The binder covers a mostly helical patch on an EthD domain-containing protein from Herpotrichiellaceae, where exposed leucines lie among charged and polar side chains, with a loop and a short stretch of strand at one edge.

Target sequence: MAPVRIYALITKSGELSDEEFHRYWSQEHPKVWLNIEAVKLHITFYSQFHVDKQAQTGLSPLGVPLGQFDGVAIMEADSLETFLEVYQGKDFLKVVLPDEQKFIDHDKSFVMFGHQEDKKVGGEVLVNI

Starting binder, a 63-residue minibinder: SLKEKLENGEELTDDDKEQLVAKKEWYIRFVDMYKRKNGKPPPKETLDFLKKSALLYYYDKYQ

In silico complex, binder last:
């Protein structure tokens, strides 16, 4: 089966400032998430994209369209089924979900599933031209 | 795996039972969140897939 790439589009909790959200998600949440056995077994890639709203504000007068989310969690798993095993797990329910509720507004956050195709990485072109 | 134990009729450990309960709780939260975001329940095909994924067919057997 082909691996699945997951992009979780995150809206911060309305109870946090931008600074508090980015600090907690960057420095504290990975300690919780990456210590879960199901994550160690099934999540083959985990990266965080932190939206820089100050930089985006500087681009708005130029007509650059701006996104609405505060961050993107980027993940990969061997299949959709193995990815769901993580979220259906007792450790996710008991440990991860309460931690996410500290900084994520789940009602305004969304998930996309797909396949990643890298075309150039650093100086290396990964397709025939 | 938990699925294989259920298919074979094997006895479940306490840990296995906790995992089965967690899968049901996940399903309930997913459906509830979907309704809040979309104003309607998930399509039948989606519900059927998620029930199979979460092993809910077996849950009533172990209540």
């Amino acid at each position: 089966m082909a691996p699945v790439r997951i992009y979780a589009l995150i809206t911060k909790s309305g109870e946090l400032s931008d600074e508090e959200f980015h600090r907690y998600w960057s420095q504290e949440h990975p300690k919780v998430w990456l210590n879960i056995e199901a994550v160690k077994l099934h999540i083959t890639f985990y990266s965080q994209f932190h939206v820089d709203k100050q930089a985006q504000t500087g681009l708005s007068p130029l007509g650059v369209p701006l996104g609405q989310f505060d961050g993107v969690a980027i993940m990969e798993a061997d299949s959709l089924e193995t990815f769901l095993e993580v979220y259906q797990g007792k450790d996710f329910l008991k440990v991860v979900l309460p931690d996410e509720q500290k900084f994520i507004d789940h009602d305004k956050s969304f998930v996309m599933f797909g396949h990643q195709e890298d075309k150039k990485v650093g100086g290396e072109v990964l397709v025939n031209i | 795996s938990l699925k294989e134990k259920l298919e074979n009729g094997e006895e479940l450990t306490d840990d296995d039972k906790e995992q089965l309960v967690a899968k049901k709780e996940w399903y309930i939260r997913f459906v509830d969140m979907y309704k809040r975001k979309n104003g309607k329940p998930p399509p039948k095909e989606t519900l059927d897939f998620l029930k199979k994924s979460a092993l809910l067919y077996y849950y009533d057997k172990y209540q």

The patch runs from Leu80 to Leu97 and continues from His106 to Phe110, so residues numbered 80 or higher are always the target's, and lower numbers the binder's. The binder lays its second helix across this surface, while its third helix contributes Phe49 and Ser53. All structures and effects here come from computational prediction, not from measurement. Each mutant is built on the current lead and compared with it.

The first mutant has phenylalanine in place of Trp26 and threonine in place of Ser53, and gives a predicted gain. The smaller ring still rests against the target's Leu84, Tyr87 and Gln88. Threonine keeps serine's hydrogen bond to Gln88 and adds a contact with Leu84, plausibly through its extra methyl group. Either could be responsible, and both carry forward in the current lead.

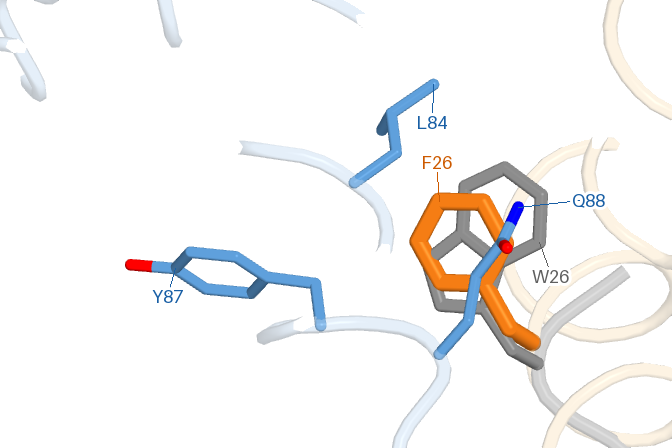
Phenylalanine in place of Trp26 beside Leu84, Tyr87 and Gln88, with the old side chain gray, the new one orange and target residues blue. Dashes in these pictures mark polar contacts in a single prediction; the discussion ignores those that don't recur across predictions.

Isoleucine in place of Arg29, with tyrosine in place of Lys37, brings a large predicted loss, and the binder cannot be placed reliably. In the lead, Arg29 lies against Leu97, while Lys37 hydrogen-bonds to the backbone of His106 and Ser109 and touches Asp107 and Phe110. Tyrosine probably cannot mimic that flexible, charged donor.

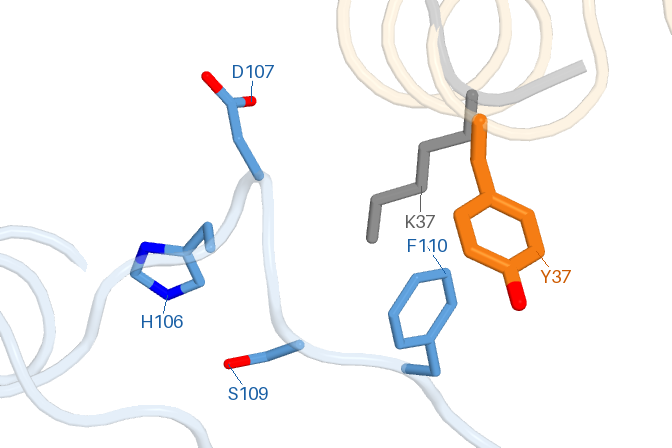
Tyrosine in place of Lys37, laid onto the lead's pose, near His106, Asp107, Ser109 and Phe110.

Asparagine in place of Gln19, threonine in place of Ala54 and isoleucine in place of Gln63 are together predicted to strengthen binding. Glutamine bonded to the backbone of Gln88 and Lys90; the shorter asparagine keeps the Lys90 bond and also nestles against that residue. Position 54 still only grazes Gln88, position 63 makes no lasting contact, and Phe26 loses touch with Leu84. The contacts do not clearly explain the gain, but all three replacements join the current lead.

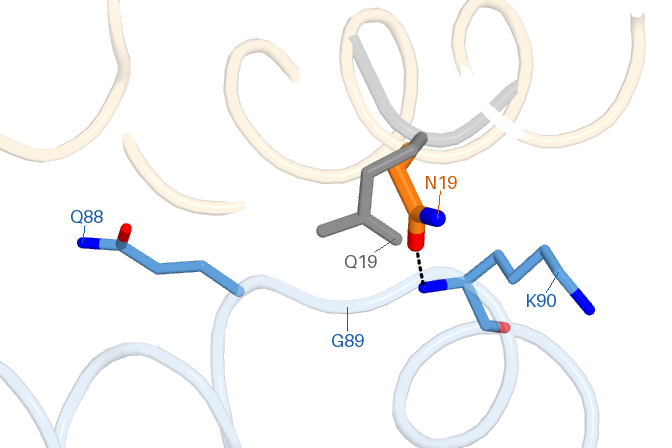
Asparagine in place of Gln19, with the target's Gln88, Gly89 and Lys90.

Glutamine in place of Asn19, isoleucine in place of Glu25 and phenylalanine in place of Arg29 are computed to be strongly unfavorable. Positions 19 and 25 keep their partners, Lys90 and Leu93, but Phe29 fails to pick up arginine's contact with Leu97. Ala22 also slips off Gly89 and Leu93, and Asp15 off Lys90, suggesting a less closely seated helix.

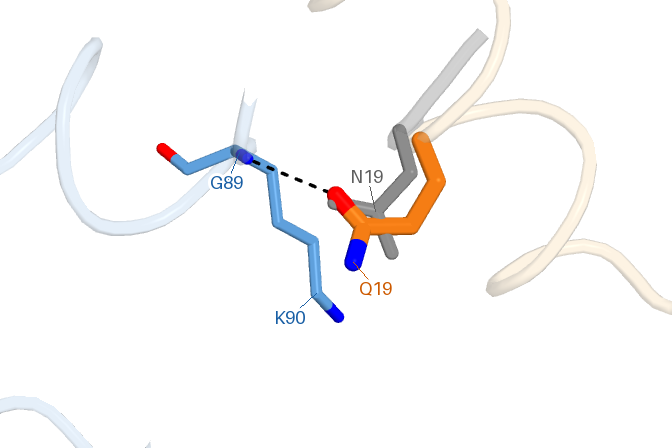
Glutamine in place of Asn19, beside the target's Gly89 and Lys90.

With isoleucine in place of Ala22 and leucine in place of Lys37, the predicted loss is large and the docking uncertain. Ala22 sits close against Gly89, Lys90 and Leu93, where a branched side chain may not fit. Leucine, meanwhile, has no amino group to offer the target backbone.

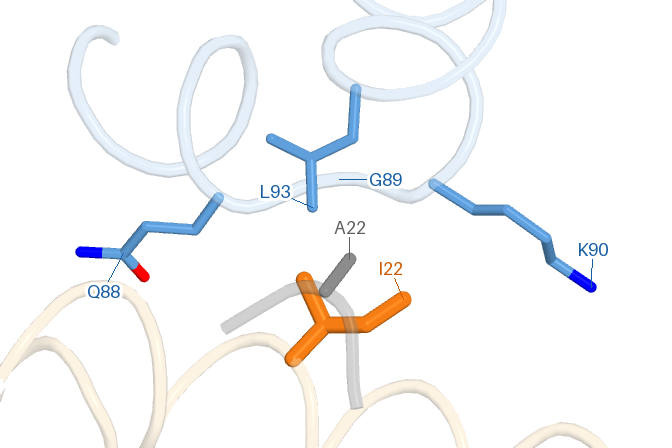
Isoleucine in place of Ala22, among the target's Gln88, Gly89, Lys90 and Leu93.

Valine in place of Asp15 and methionine in place of Lys23 are predicted to weaken binding sharply, leaving no dependable binding mode. The lead's Lys23 forms a salt bridge with Glu85 and both hydrogen-bonds to and leans on Gln88. Methionine has similar reach without the charge, and valine removes an acid beside Lys90.

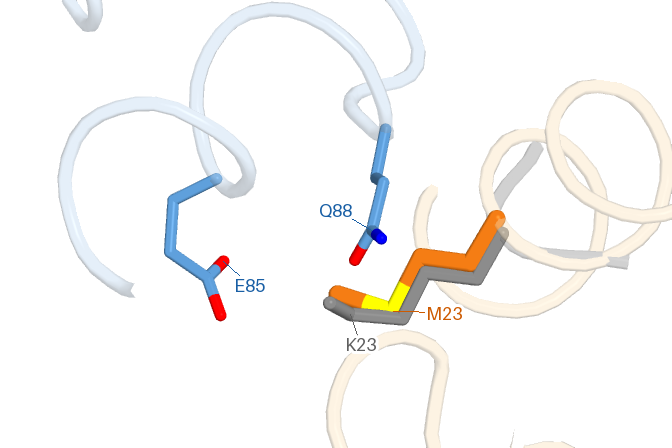
Methionine in place of Lys23, laid onto the lead's pose, near Glu85 and Gln88.

Tryptophan in place of Arg29, paired with histidine in place of Phe49, gives a large predicted loss. Tryptophan actually covers more surface, adding Phe92 and Leu93 to Leu97. Histidine, however, gives up phenylalanine's hold on Leu80, Glu81 and Leu84, perhaps because its polar ring suits the leucines poorly. Farther away, Asp15 and Asn19 lose interactions with Lys90, and Glu18 its salt bridge to Lys94.

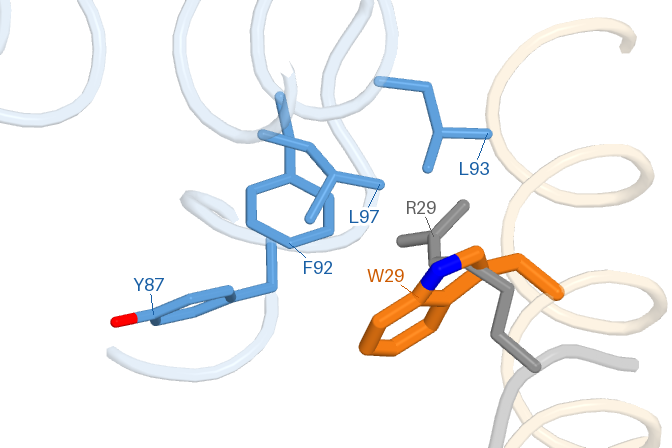
Tryptophan in place of Arg29, with the target's Tyr87, Phe92, Leu93 and Leu97.

Arginine in place of Lys23, tryptophan in place of Arg29 and glutamate in place of Thr53 are computed to be highly unfavorable, with no trustworthy complex. In the lead, Lys23 and Thr53 both hydrogen-bond to Gln88. Enlarging both may crowd it, and glutamate brings negative charge toward a helix already bearing Glu81 and Glu85.

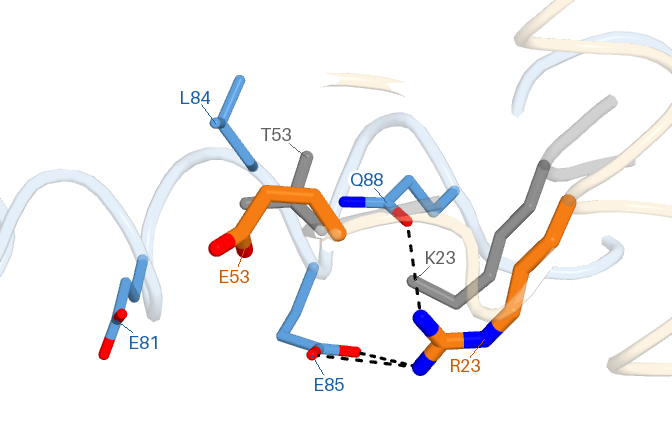
Arginine in place of Lys23 and glutamate in place of Thr53, near Glu81, Leu84, Glu85 and Gln88.

Glutamate in place of Asn19 and glutamine in place of Met33 leave predicted binding essentially unchanged. Glutamate preserves the backbone bond and close contact with Lys90, and glutamine lies on His106 as methionine did. Both sites appear to have some latitude, but the current lead stays.

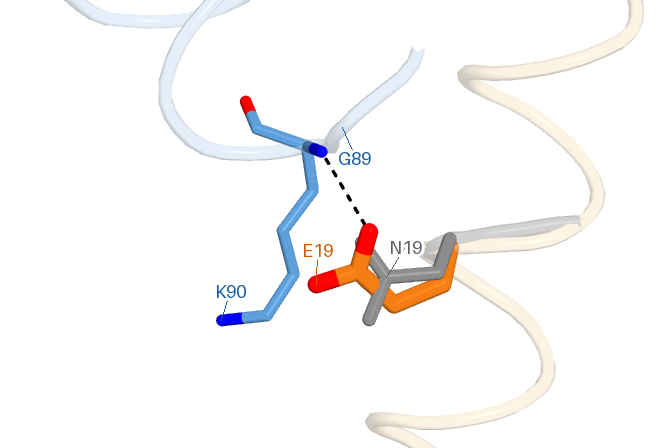
Glutamate in place of Asn19, next to the target's Gly89 and Lys90.

Glutamate in place of Asp15, tyrosine in place of Lys23 and glutamine in place of Met33 produce a predicted loss. Glu15 gains a salt bridge to Lys90, Thr53 gains a backbone hydrogen bond with Gln88, and Gln33 stays on His106. Tyrosine lies across Gln88 and Gly89, keeping the main-chain bond but giving up lysine's side-chain bond to Gln88 and its salt bridge to Glu85. That sacrifice plausibly outweighs the additions.

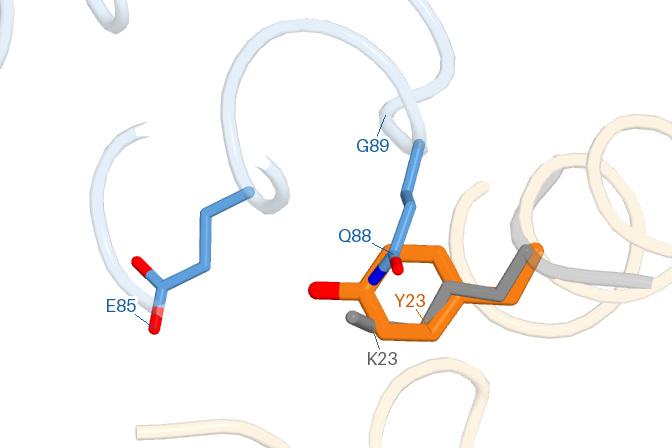
Tyrosine in place of Lys23, with the target's Glu85, Gln88 and Gly89.

Lysine in place of Glu11, glutamate in place of Asp14 and tyrosine in place of Phe49 are computed to be about neutral. The first two positions stay clear of the target. Tyrosine keeps a ring on Leu80 and Leu84 and hydrogen-bonds to Glu81, with no evident net benefit, so none is carried forward.

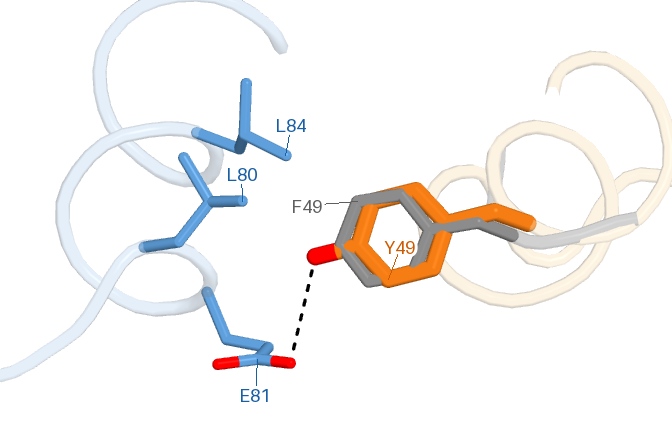
Tyrosine in place of Phe49, against the target's Leu80, Glu81 and Leu84.

A large predicted loss follows from valine in place of Ala22 together with arginine in place of Lys23. Valine keeps alanine's three neighbors, and arginine still pairs with Glu85 but loses every contact with Gln88. Glu18 gains a salt bridge to Lys90, while Asn19 loses its backbone bond there, Asp15 leaves Lys90 and Glu25 leaves Leu93. The added bulk may be nudging the helix out of position.

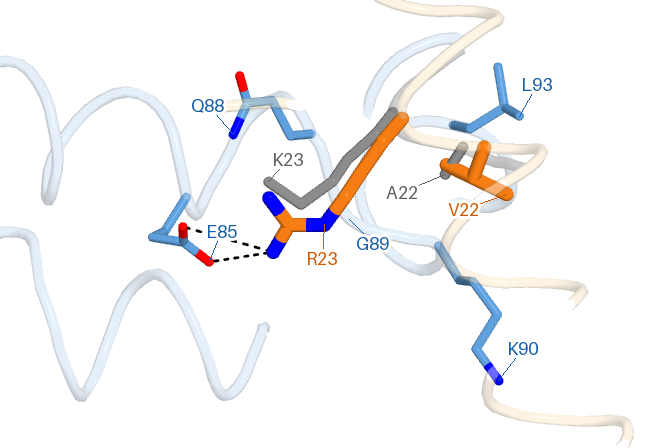
Valine in place of Ala22 and arginine in place of Lys23, with Glu85, Gln88, Gly89, Lys90 and Leu93.

Alanine in place of Asn19 and glutamate in place of Phe26 are predicted to weaken binding greatly, and the binder's position becomes doubtful. Alanine has no polar side chain for the Lys90 backbone, and glutamate puts a charge where a ring covered Tyr87 and Gln88, which is probably costly to bury.

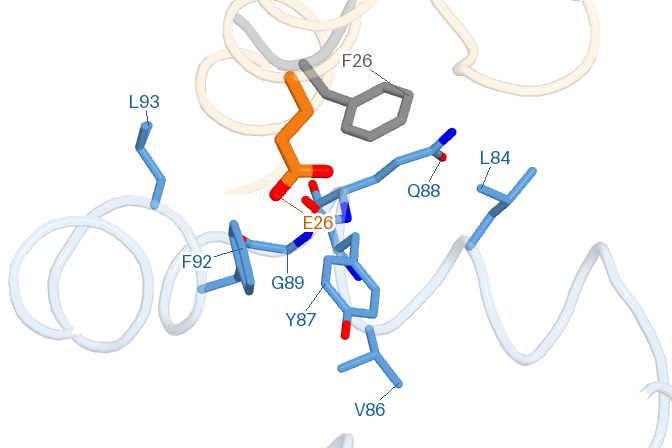
Glutamate in place of Phe26, laid onto the lead's pose, near Leu84, Val86, Tyr87, Gln88, Gly89, Phe92 and Leu93.

Aspartate in place of Glu18, with isoleucine in place of Phe26, is computed to be very unfavorable. The shorter acid loses the salt bridge to Lys94 and only brushes Lys90. Isoleucine keeps Gln88 but trades Tyr87 for Gly89 and Leu93. Among other shifts, Thr53 reaches Leu84 and Lys23 parts from Glu85. Preserving charge and hydrophobicity seems insufficient when length and shape change.

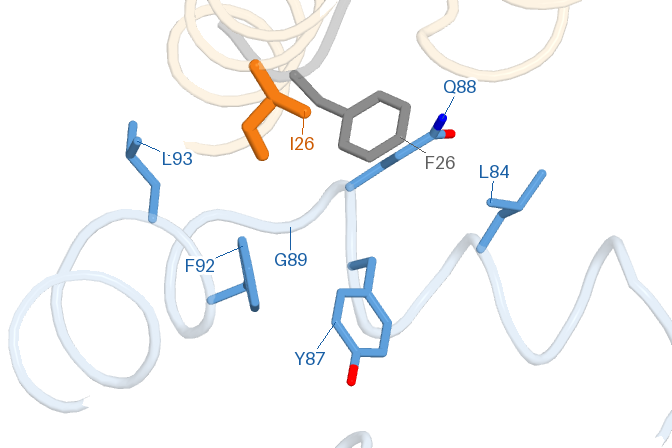
Isoleucine in place of Phe26, with the target's Leu84, Tyr87, Gln88, Gly89, Phe92 and Leu93.

Proline in place of Lys23, asparagine in place of Glu25 and tyrosine in place of Phe49 give a severe predicted loss and no credible docking. Tyr49 appeared in a neutral mutant, so suspicion falls on the others. Proline removes lysine's links to Glu85 and Gln88 and tends to kink helices, while asparagine may fall short of Leu93.

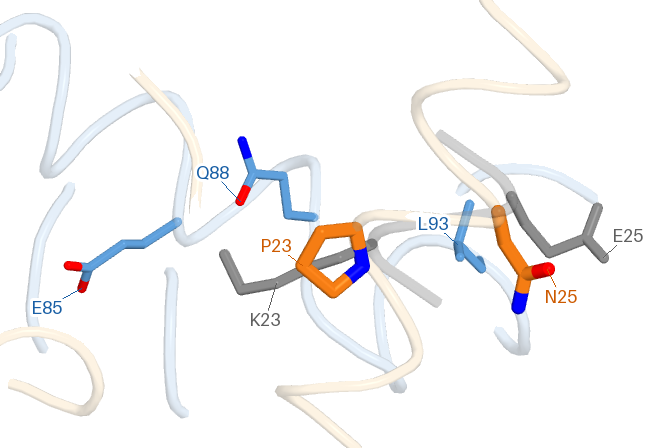
Proline in place of Lys23 and asparagine in place of Glu25, near Glu85, Gln88 and Leu93.

Glutamine in place of Glu18 and asparagine in place of Phe26 are predicted to weaken binding substantially, with the arrangement of the complex unresolved. Glutamine cannot form the Lys94 salt bridge, and a small amide is probably a poor substitute for the ring on Tyr87 and Gln88.

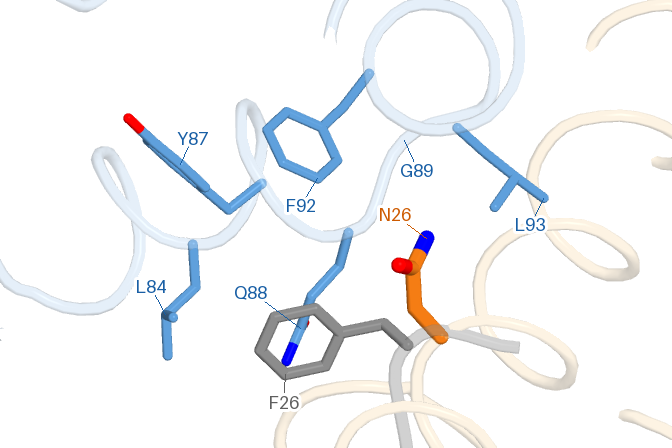
Asparagine in place of Phe26, near the target's Leu84, Tyr87, Gln88, Gly89, Phe92 and Leu93.

For serine in place of Arg29 and glutamine in place of Arg36, the predicted loss is large and the placement unreliable. Serine is likely too short to reach Leu97, and glutamine lacks the charge that paired Arg36 with Asp107.

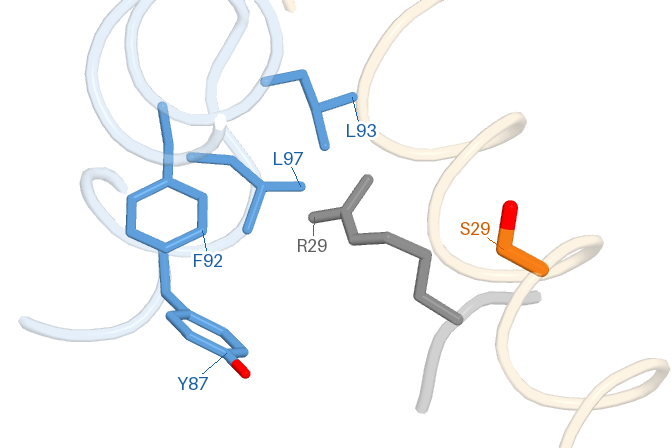
Serine in place of Arg29, near the target's Tyr87, Phe92, Leu93 and Leu97.

Isoleucine in place of Ala22 and asparagine in place of Phe49 are computed to be strongly unfavorable, and no convincing complex emerges. Isoleucine again risks crowding the approach to Gly89, while asparagine withdraws the nonpolar surface that covered Leu80 and Leu84.

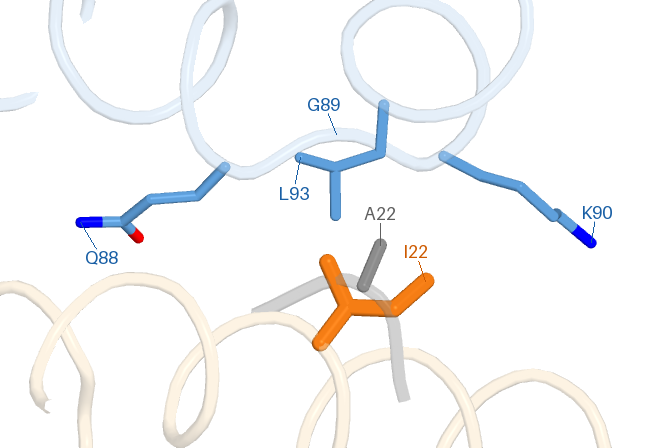
Isoleucine in place of Ala22, beside the target's Gln88, Gly89, Lys90 and Leu93.

Glutamate in place of Asn19, with valine in place of Thr54, yields a predicted loss. Glu19 keeps its Lys90 contacts, and valine presses on Gln88, which threonine only grazed. Glu18 gains a salt bridge to Lys90 and Arg29 a bond to the Tyr87 backbone, but Asp15 leaves Lys90 and Thr53 loses its hydrogen bond to Gln88. Since Glu19 was tolerated in another pairing, valine is the likelier cause, though it is not tested alone.

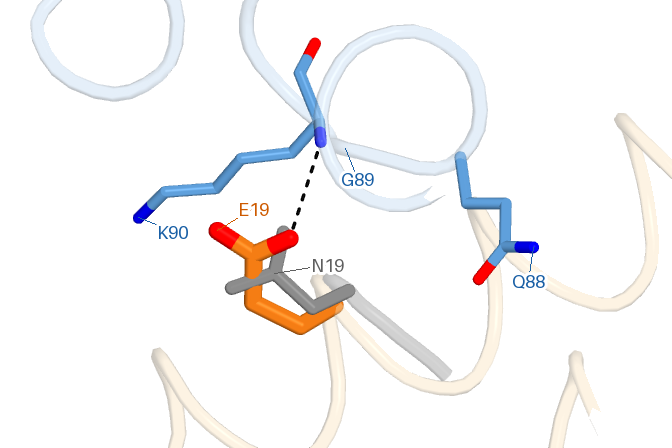
Glutamate in place of Asn19, with the target's Gln88, Gly89 and Lys90.

The best design overall is the third mutant, carrying Asn19, Phe26, Thr53, Thr54 and Ile63. Its interface is modelled with confidence and represents a large predicted gain over the start.

Final binder: SLKEKLENGEELTDDDKENLVAKKEFYIRFVDMYKRKNGKPPPKETLDFLKKTTLLYYYDKYI

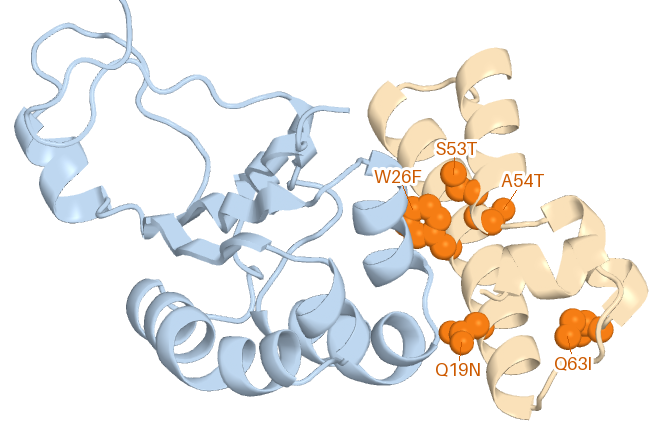
The final complex, target pale blue and binder pale orange, with side chains that differ from the start as orange spheres.

Because replacements always came in groups, preferences at single positions are inferences. The predictions favor a binder organized around the target's Gln88, with lysine at 23 linking it to Glu85, threonine at 53 hydrogen-bonding to it, and phenylalanine at 26 covering it and Tyr87. Position 22 is best kept as small as alanine, and 49 wants phenylalanine or tyrosine over Leu80 and Leu84.

Toward one end, the predictions favor glutamate at 18 for Lys94 and a polar side chain such as asparagine at 19 for the Lys90 backbone. Toward the other, they favor arginine at 29 along Leu97, arginine at 36 for Asp107, and lysine at 37 for the backbone of His106 and Ser109. The changes to avoid are extra bulk at 22, small polar or charged groups at the two aromatic positions, and replacement of the long charged residues that reach the target, even by close chemical relatives.